The target was a thioredoxin from a Bacteroidota bacterium, possibly one domain of a longer protein. The site in question combined a largely acidic stretch, a strand segment with a glycine turn, and a helix near the C-terminus bearing greasy side chains. The binder was a nanobody.

Target sequence: MTKNMEMEKELLATVNDYQDLIEKEDAVLIYFYNDNCAPCLSLRPKVIDLIDGQFPKIKMVLSDSLAQPEVTAHFGAFSNPTLILFFGGREYRRESKYISIPQLAQTIERPYTMLFSN

Starting nanobody: QVQLQESGGGLVQPGGSLRLSCAASGTTGKLLYMGWYRQAPGKERELVASITVGGGTEYAESVEGRFTISRDNVKNTLYLQMNSLKPEDTAMYYCRDILFDSWGQGTQVTVSS

Computed backbone of the complex, before any changes:
């Protein structure tokens, strides 16, 4: 069975893997979830659709907050869901728990436009 | 945690030139969107010029054609070449990491007639 690559985001292994990605890419979003968090699972496809549809230059990756406790602790992502947006290797914004897709889009739009349009 | 340090200010006669530099230090990533601002005595701080990592630039009308912003992405250093200086350019000049709202301490430019 071939998974739809547009609907699946990479889950990295170690803190260093996430840090290397953040340092290499101009824009990264890490989405922290776990399978016991129904809001996380409901929100995840909406965030994926937003990023892939409107902000495709952002590299989105996942972290399972229960399976990867050292990553969770490193980023301080103790609420679920949490997403963290990085530009230029630096944390720009984080949102937790009550994440609005329209508000997230508004938060991303200005820095994204400034960095990726001429 | 990024620290921005300006240099290159000083006293210059009208019509003269100066080149300002802004060096970034500390635990940093890339400087994606940078600018020069200035504040004259009794006035509010104003944008002079800005530049993206891709090279797109913006200038205040009062300096367009006389000032040139540039950057060295390898050194993470921002520059402002100021030509044809006028007394009204007298101000404290600040480097800013615009995306993260980080400021340098400033460098004084004084253009005396």
């Amino acid at each position: 069975m071939t998974k739809n690559m547009e609907m699946e985001k990479e889950l990295l292994a170690t803190v260093n893997d996430y840090q290397d990605l953040i340092e290499k890419e101009d824009a990264v979003l890490i989405y922290f979830y776990n399978d016991n968090c129904a809001p996380c699972l409901s929100l995840r496809p909406k965030v994926i659709d937003l990023i892939d549809g409107q902000f495709p230059k952002i590299k989105m990756v996942l972290s399972d907050s229960l399976a990867q406790p050292e990553v969770t602790a490193h980023f301080g992502a103790f609420s679920n869901p949490t997403l963290i947006l990085f530009f230029g290797g630096r944390e720009y914004r984080r949102e937790s728990k009550y994440i609005s897709i329209p508000q997230l889009a508004q938060t991303i739009e200005r820095p994204y436009t400034m960095l990726f349009s001429n | 945690q990024v620290q921005l340090q300006e240099s290159g200010g000083g006293l210059v006669q009208p019509g003269g030139s100066l080149r300002l530099s802004c060096a970034a230090s500390g635990t940093t990533g890339k400087l994606l969107y940078m600018g020069w601002y200035r504040q004259a005595p009794g006035k509010e701080r104003e944008l002079v010029a800005s530049i993206t990592v891709g090279g797109g630039t913006e200038y205040a009308e009062s300096v367009e054609g006389r000032f040139t912003i540039s950057r060295d992405n390898v050194k993470n250093t921002l520059y402002l070449q100021m030509n044809s200086l006028k007394p009204e350019d007298t101000a404290m000049y600040y480097c800013r990491d615009i995306l993260f709202d980080s400021w340098g301490q400033g460098t004084q430019v004084t253009v005396s007639s």

Residues are numbered sequentially along each chain, not by an antibody scheme. All structures here were computed, and every change in binding was a prediction rather than a measurement.

The starting design used CDR1 to reach the target's D26, F87, G88, M114 and L115, while CDR3 met F87, R90, Y92, P111 and L115. Each mutant was built on the best design so far, the incumbent, and compared with it. Substitutions always refer to the nanobody.

The first mutant combined T52R in CDR2 with F100S in CDR3. T52 had only grazed the target's M114, whereas F100 had rested against R90 and Y92. It ranked lower, and its position on the target could not be modelled reliably. Serine offers little of a ring's surface, a plausible cost, though the bulky new arginine may also have interfered.

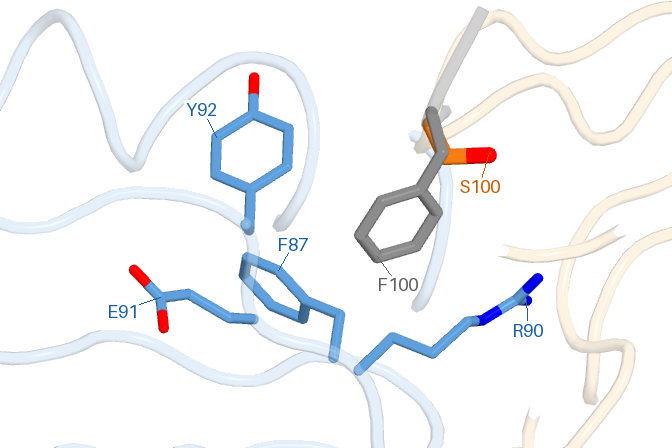
F100S beside the target's F87, R90, E91 and Y92, with the old side chain gray, the new one orange and target residues blue. In every panel, a dashed line is a polar contact in that particular model; the discussion ignores those that don't recur across predictions.

Next came G29R in CDR1 and D97N in CDR3. G29 had brushed the target's G88 and R90, and D97 had formed a salt bridge with R90. This pair ranked far lower, with no dependable bound structure. Removing a negative charge near R90 while adding a positive one probably worked against the interface, but the two effects could not be separated.

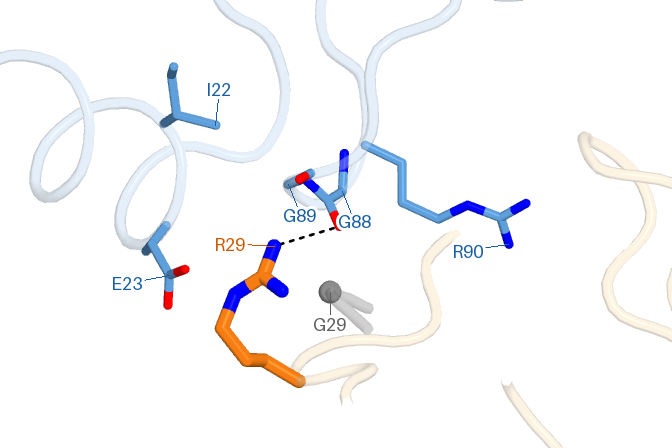
G29R with the target's I22, E23, G88, G89 and R90.

L32K was then paired with F100S. L32, in CDR1, had lain against the target's F87, G88 and L115, and F100 against R90 and Y92. The mutant fell far below the incumbent and yielded no trustworthy complex. Its drop exceeded that of the earlier F100S mutant, hinting that a charged lysine was a poor match for the greasy surface of F87 and L115.

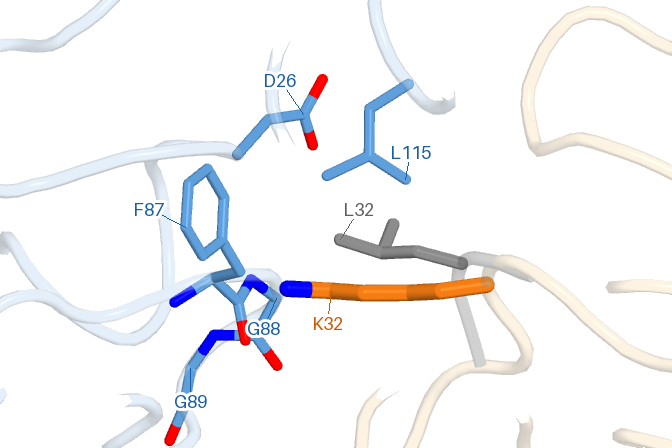
L32K, laid onto the earlier design's pose, with the target's D26, F87, G88, G89 and L115.

G29S and K30D changed neighboring CDR1 positions. G29 had sat at the fringe of the target's G88 and R90. K30 had made a salt bridge with D26 and leaned on G88, their backbones sharing a hydrogen bond. The ranking was far lower, and the placement uncertain. An aspartate facing D26 would turn attraction into repulsion, although losing the flexible glycine could have contributed.

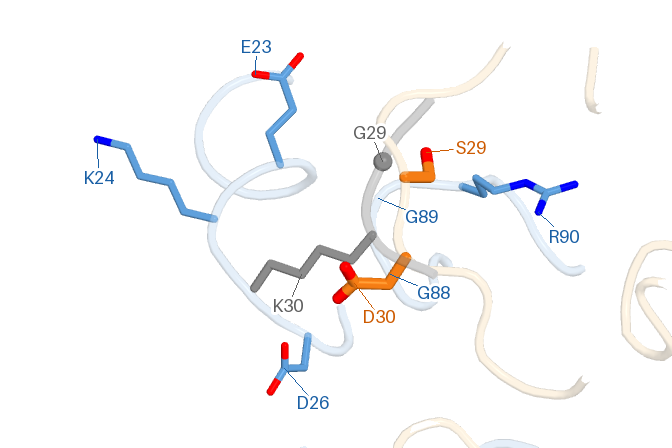
K30D and G29S with the target's E23, K24, D26, G88, G89 and R90.

L32Y, on its own, replaced the leucine touching the target's F87, G88 and L115. It ranked about level with the incumbent and was not kept. The tyrosine hydrogen-bonded to D26 and still met G88 and L115, but no longer F87. Meanwhile, the nanobody's L99 gave up F87, Y92 and L115 and picked up M114. The new polar contact seemed to be offset by poorer hydrophobic packing.

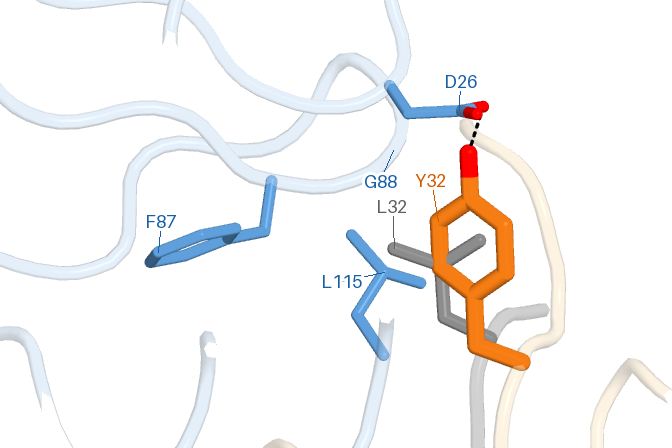
L32Y with the target's D26, F87, G88 and L115.

Another single substitution, D97Y, exchanged the aspartate paired with the target's R90 for an aromatic residue. It ranked far lower, and no convincing binding arrangement emerged. Here the loss belonged to one position. Tyrosine is both uncharged and much larger, so either property could have been responsible, but the earlier result with the similarly sized asparagine was consistent with a need for charge.

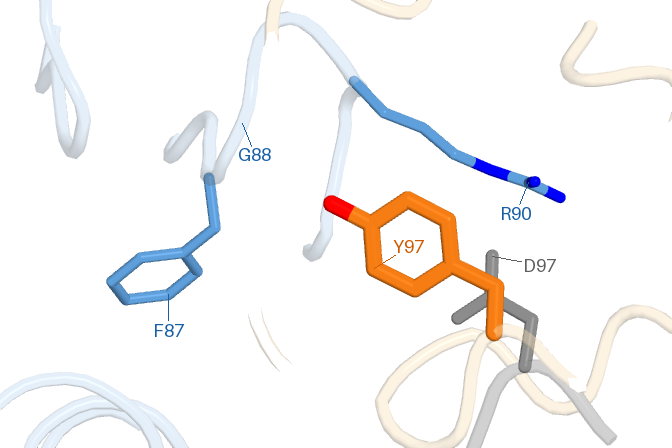
D97Y with the target's F87, G88 and R90.

K30R altered the lysine that bridged to the target's D26 and lay along G88. This mutant ranked higher and became the incumbent. Arginine preserved those interactions, including the backbone hydrogen bond to G88, and added hydrogen bonds to the backbone of E23 and E25. Its broad guanidinium group can donate in several directions at once, which likely suited this cluster of oxygen atoms. The gain came even though the nanobody's L99 lost touch with Y92.

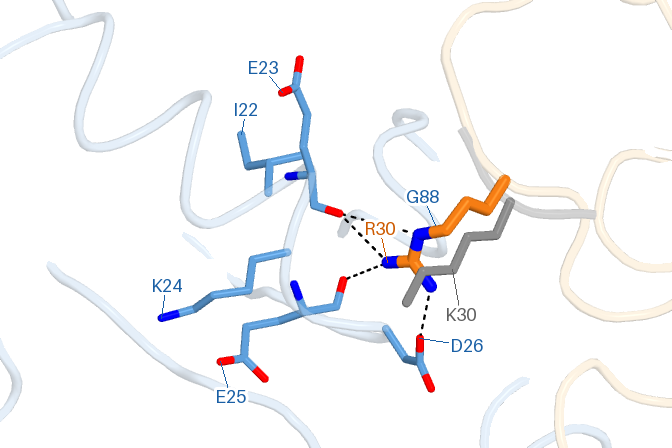
K30R with the target's I22, E23, K24, E25, D26 and G88.

Y33I followed, at a CDR1 position where tyrosine had rested on the target's M114. The ranking rose, and I33 was carried forward alongside R30. Isoleucine reached both M114 and L115, while the nanobody's L99 let go of L115. A compact, branched hydrocarbon probably fitted these adjacent helix residues more snugly than a long, flat ring.

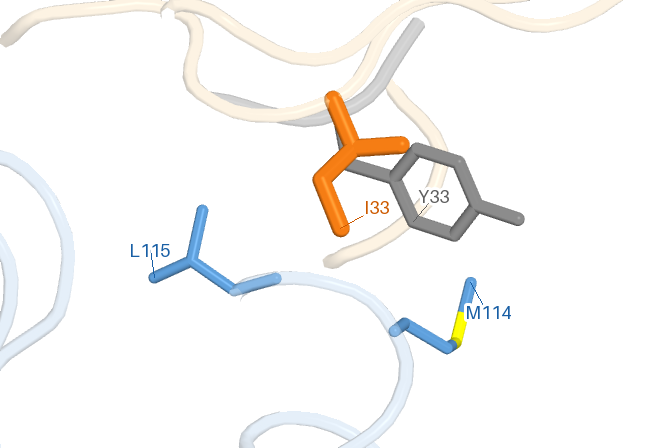
Y33I with the target's M114 and L115.

I98V and F100V changed CDR3 together. In the incumbent, I98 had touched the target's M114, and F100 had spread across R90, E91 and Y92. The mutant ranked far lower, leaving the complex poorly defined. Both substitutions trimmed hydrophobic surface, but valine removed much more from phenylalanine than from isoleucine, making position 100 the likelier culprit.

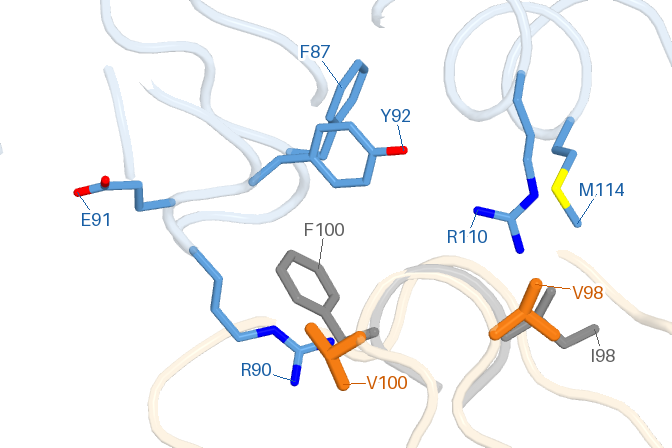
F100V and I98V with the target's F87, R90, E91, Y92, R110 and M114.

F100M, alone, put a flexible chain in place of the ring lying over the target's R90, E91 and Y92. It too landed far lower, without a reliable docked structure. Methionine is sizeable and hydrophobic, so greasiness was evidently not enough. The flat, rigid face of phenylalanine, which can lie against arginine and tyrosine side chains, was probably what this spot favored.

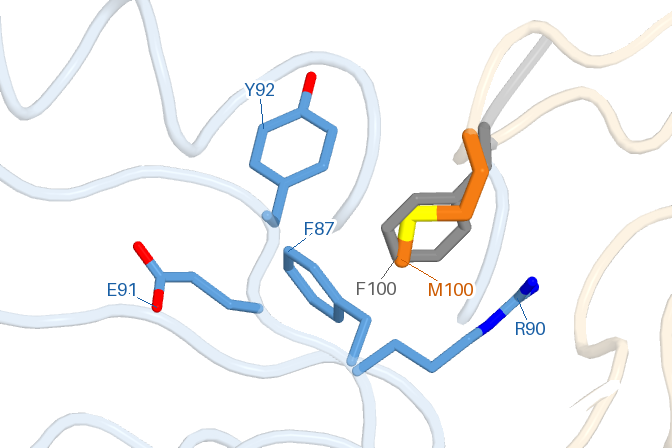
F100M with the target's F87, R90, E91 and Y92.

R30L was then combined with F100M. By now R30 had been hydrogen-bonding to the backbone of the target's E23, K24 and E25, as well as engaging D26 and G88, while F100 had covered R90, E91 and Y92. The pair ranked far lower and could not be placed with confidence. Leucine cannot reproduce arginine's polar side-chain contacts, but F100M had caused a large drop by itself, so little was learned about position 30.

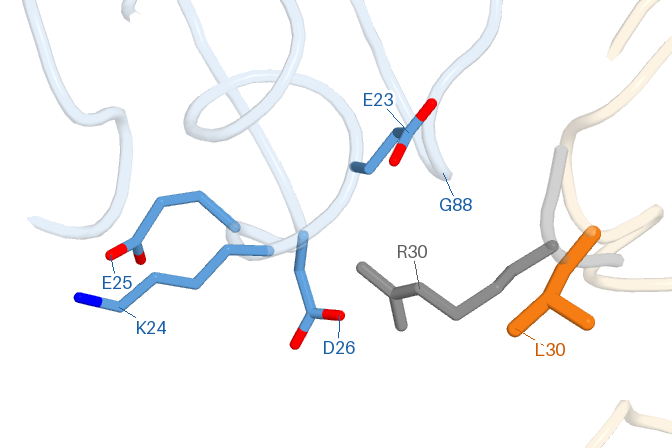
R30L with the target's E23, K24, E25, D26 and G88.

D97Q and F100A changed two residues that had converged on the target's R90, the aspartate through its charge and the phenylalanine through a ring that also met E91 and Y92. A far lower ranking resulted, again with no credible complex. Neutral glutamine cannot form a salt bridge and alanine covers very little, so the nanobody presumably lost both kinds of hold on R90.

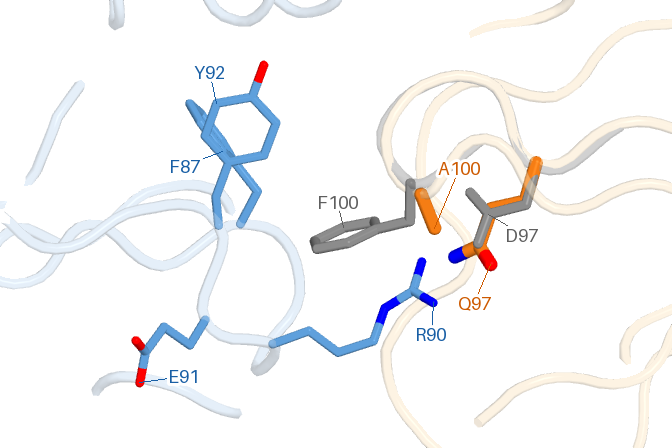
F100A and D97Q, laid onto the earlier design's pose, with the target's F87, R90, E91 and Y92.

G29A and R30A put alanines side by side in CDR1. G29 had skimmed the target's G88 and R90, and R30 had engaged G88 and the stretch from E23 to D26. This mutant ranked far lower, its binding geometry unresolved. Losing arginine's salt bridge and side-chain hydrogen bonds was the simplest explanation, though a stiffer backbone at position 29 could not be excluded.

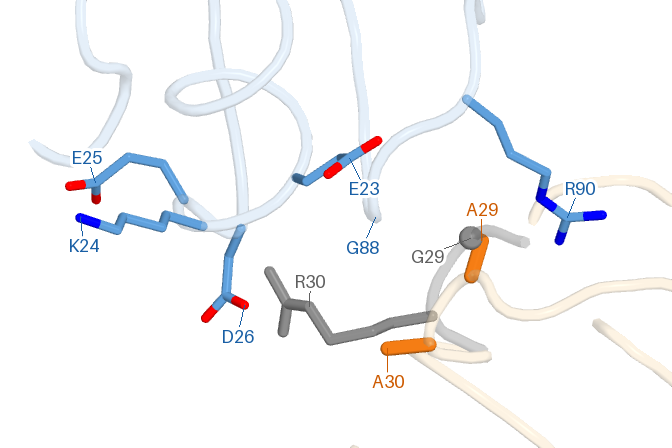
R30A and G29A with the target's E23, K24, E25, D26, G88 and R90.

V53S and E58N both lay in CDR2. V53 had made only glancing contact with the target's D26, and E58 had had no lasting contact at all. The mutant ranked higher and took over as incumbent, with both substitutions retained. Neither new residue touched the target consistently, although the nanobody's L99 regained L115. The contacts did not really explain the gain, and neither substitution could be credited alone.

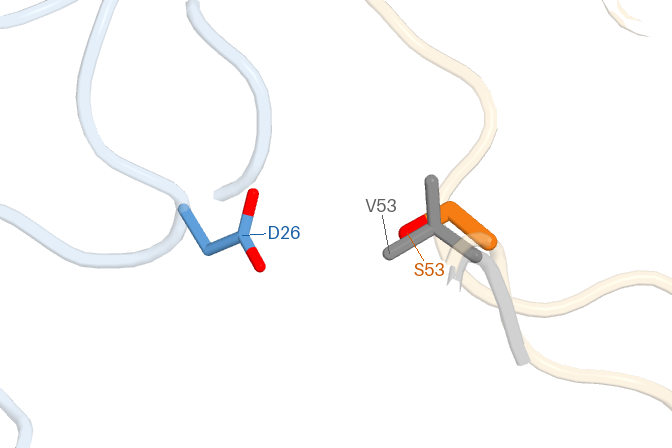
V53S with the target's D26.

G29D came with T52V. Both original residues had been peripheral, G29 near the target's G88 and R90, and T52 near M114 and L115. The combination ranked lower. D29 settled against R90 without forming a salt bridge, V52 only brushed M114, L115 and N118, and the nanobody's L99 lost L115. An acid beside an arginine was thus no guarantee of a charge pair, and giving up glycine may have constrained the loop, though either substitution could have caused the decline.

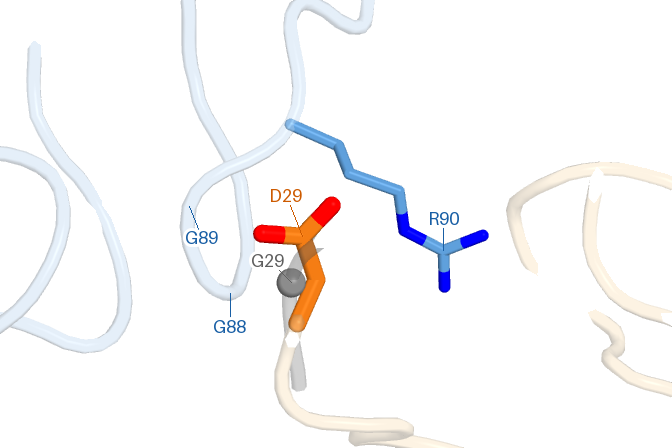
G29D with the target's G88, G89 and R90.

T27L and I33V were made together in CDR1. T27 had scarcely reached the target's R90, while I33 had sat against M114 and L115. They ranked higher and both entered the incumbent. L27 now pressed against R90, and V33 still met both helix residues. Elsewhere in the nanobody, F100 gained F87 and L99 lost L115. Leucine may have helped by covering more of R90, or the smaller valine by letting the loops settle, but neither was tested separately.

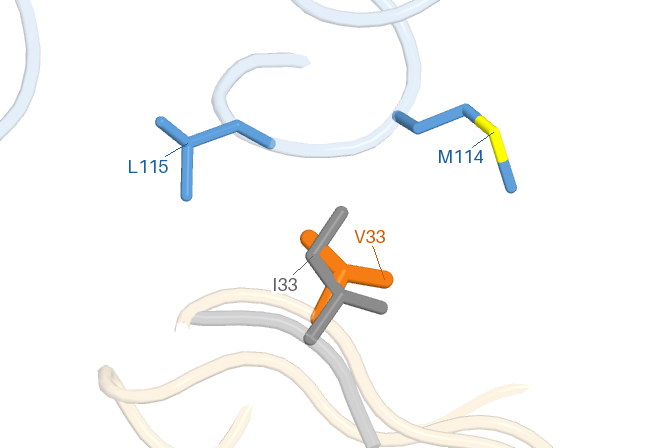
I33V with the target's M114 and L115.

R30H and L32H introduced histidines into CDR1. R30 had bonded to the target's D26 and to the backbone of E23, E25 and G88, while L32 had nestled among D26, F87, G88 and L115. The mutant ranked far lower, and no well-supported structure of the complex was obtained. Histidine is shorter than arginine and mostly neutral, so it probably could not sustain the polar network. Position 32 had tolerated a tyrosine ring, though the more polar histidine may have added to the loss.

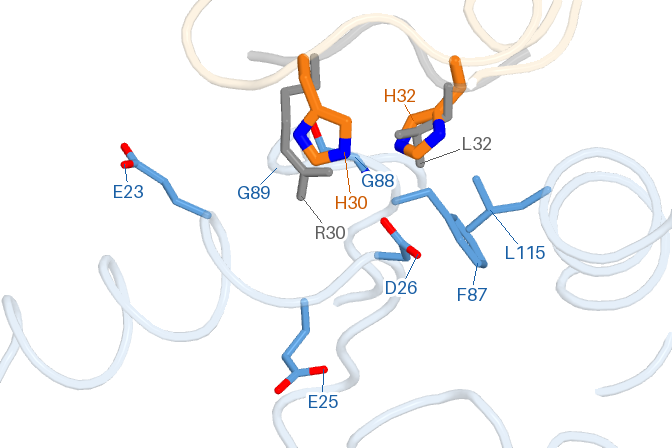
R30H and L32H with the target's E23, E25, D26, F87, G88, G89 and L115.

The best design overall was therefore the one carrying T27L, K30R, Y33V, V53S and E58N. It ranked far higher than the starting nanobody, and its interface was predicted with confidence.

Final nanobody: QVQLQESGGGLVQPGGSLRLSCAASGLTGRLLVMGWYRQAPGKERELVASITSGGGTNYAESVEGRFTISRDNVKNTLYLQMNSLKPEDTAMYYCRDILFDSWGQGTQVTVSS

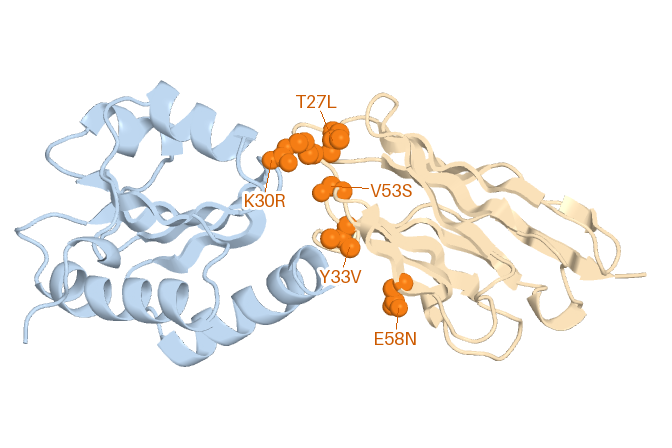
The whole final complex, with the target pale blue, the nanobody pale orange and side chains that differ from the start as orange spheres.

For this target, the predictions favored two charged anchors with hydrophobic packing around them. Nanobody position 30 did best with arginine, which paired with the target's D26 and reached the backbone of E23 and E25. Position 97 favored aspartate opposite R90. Beside it, position 100 called for the phenylalanine ring, spanning F87, R90, E91 and Y92.

The target's greasy patch of F87, P111, M114 and L115 was served by the nanobody's L32, V33, I98 and L99. Position 33 favored a small branched side chain over tyrosine, while position 32 accepted tyrosine without benefit. Leucine at 27, against R90, and serine and asparagine at 53 and 58 were favored only as parts of pairs. The nanobody's R96 remained close to the target's R110, a possible repulsion that went untested.

The predictions argued most directly against replacing D97 or F100, even with a hydrophobic methionine for the latter. Less certainly, since these changes always came with another, they discouraged removing the positive charge at 30, putting lysine or histidine at 32, and replacing the glycine at 29.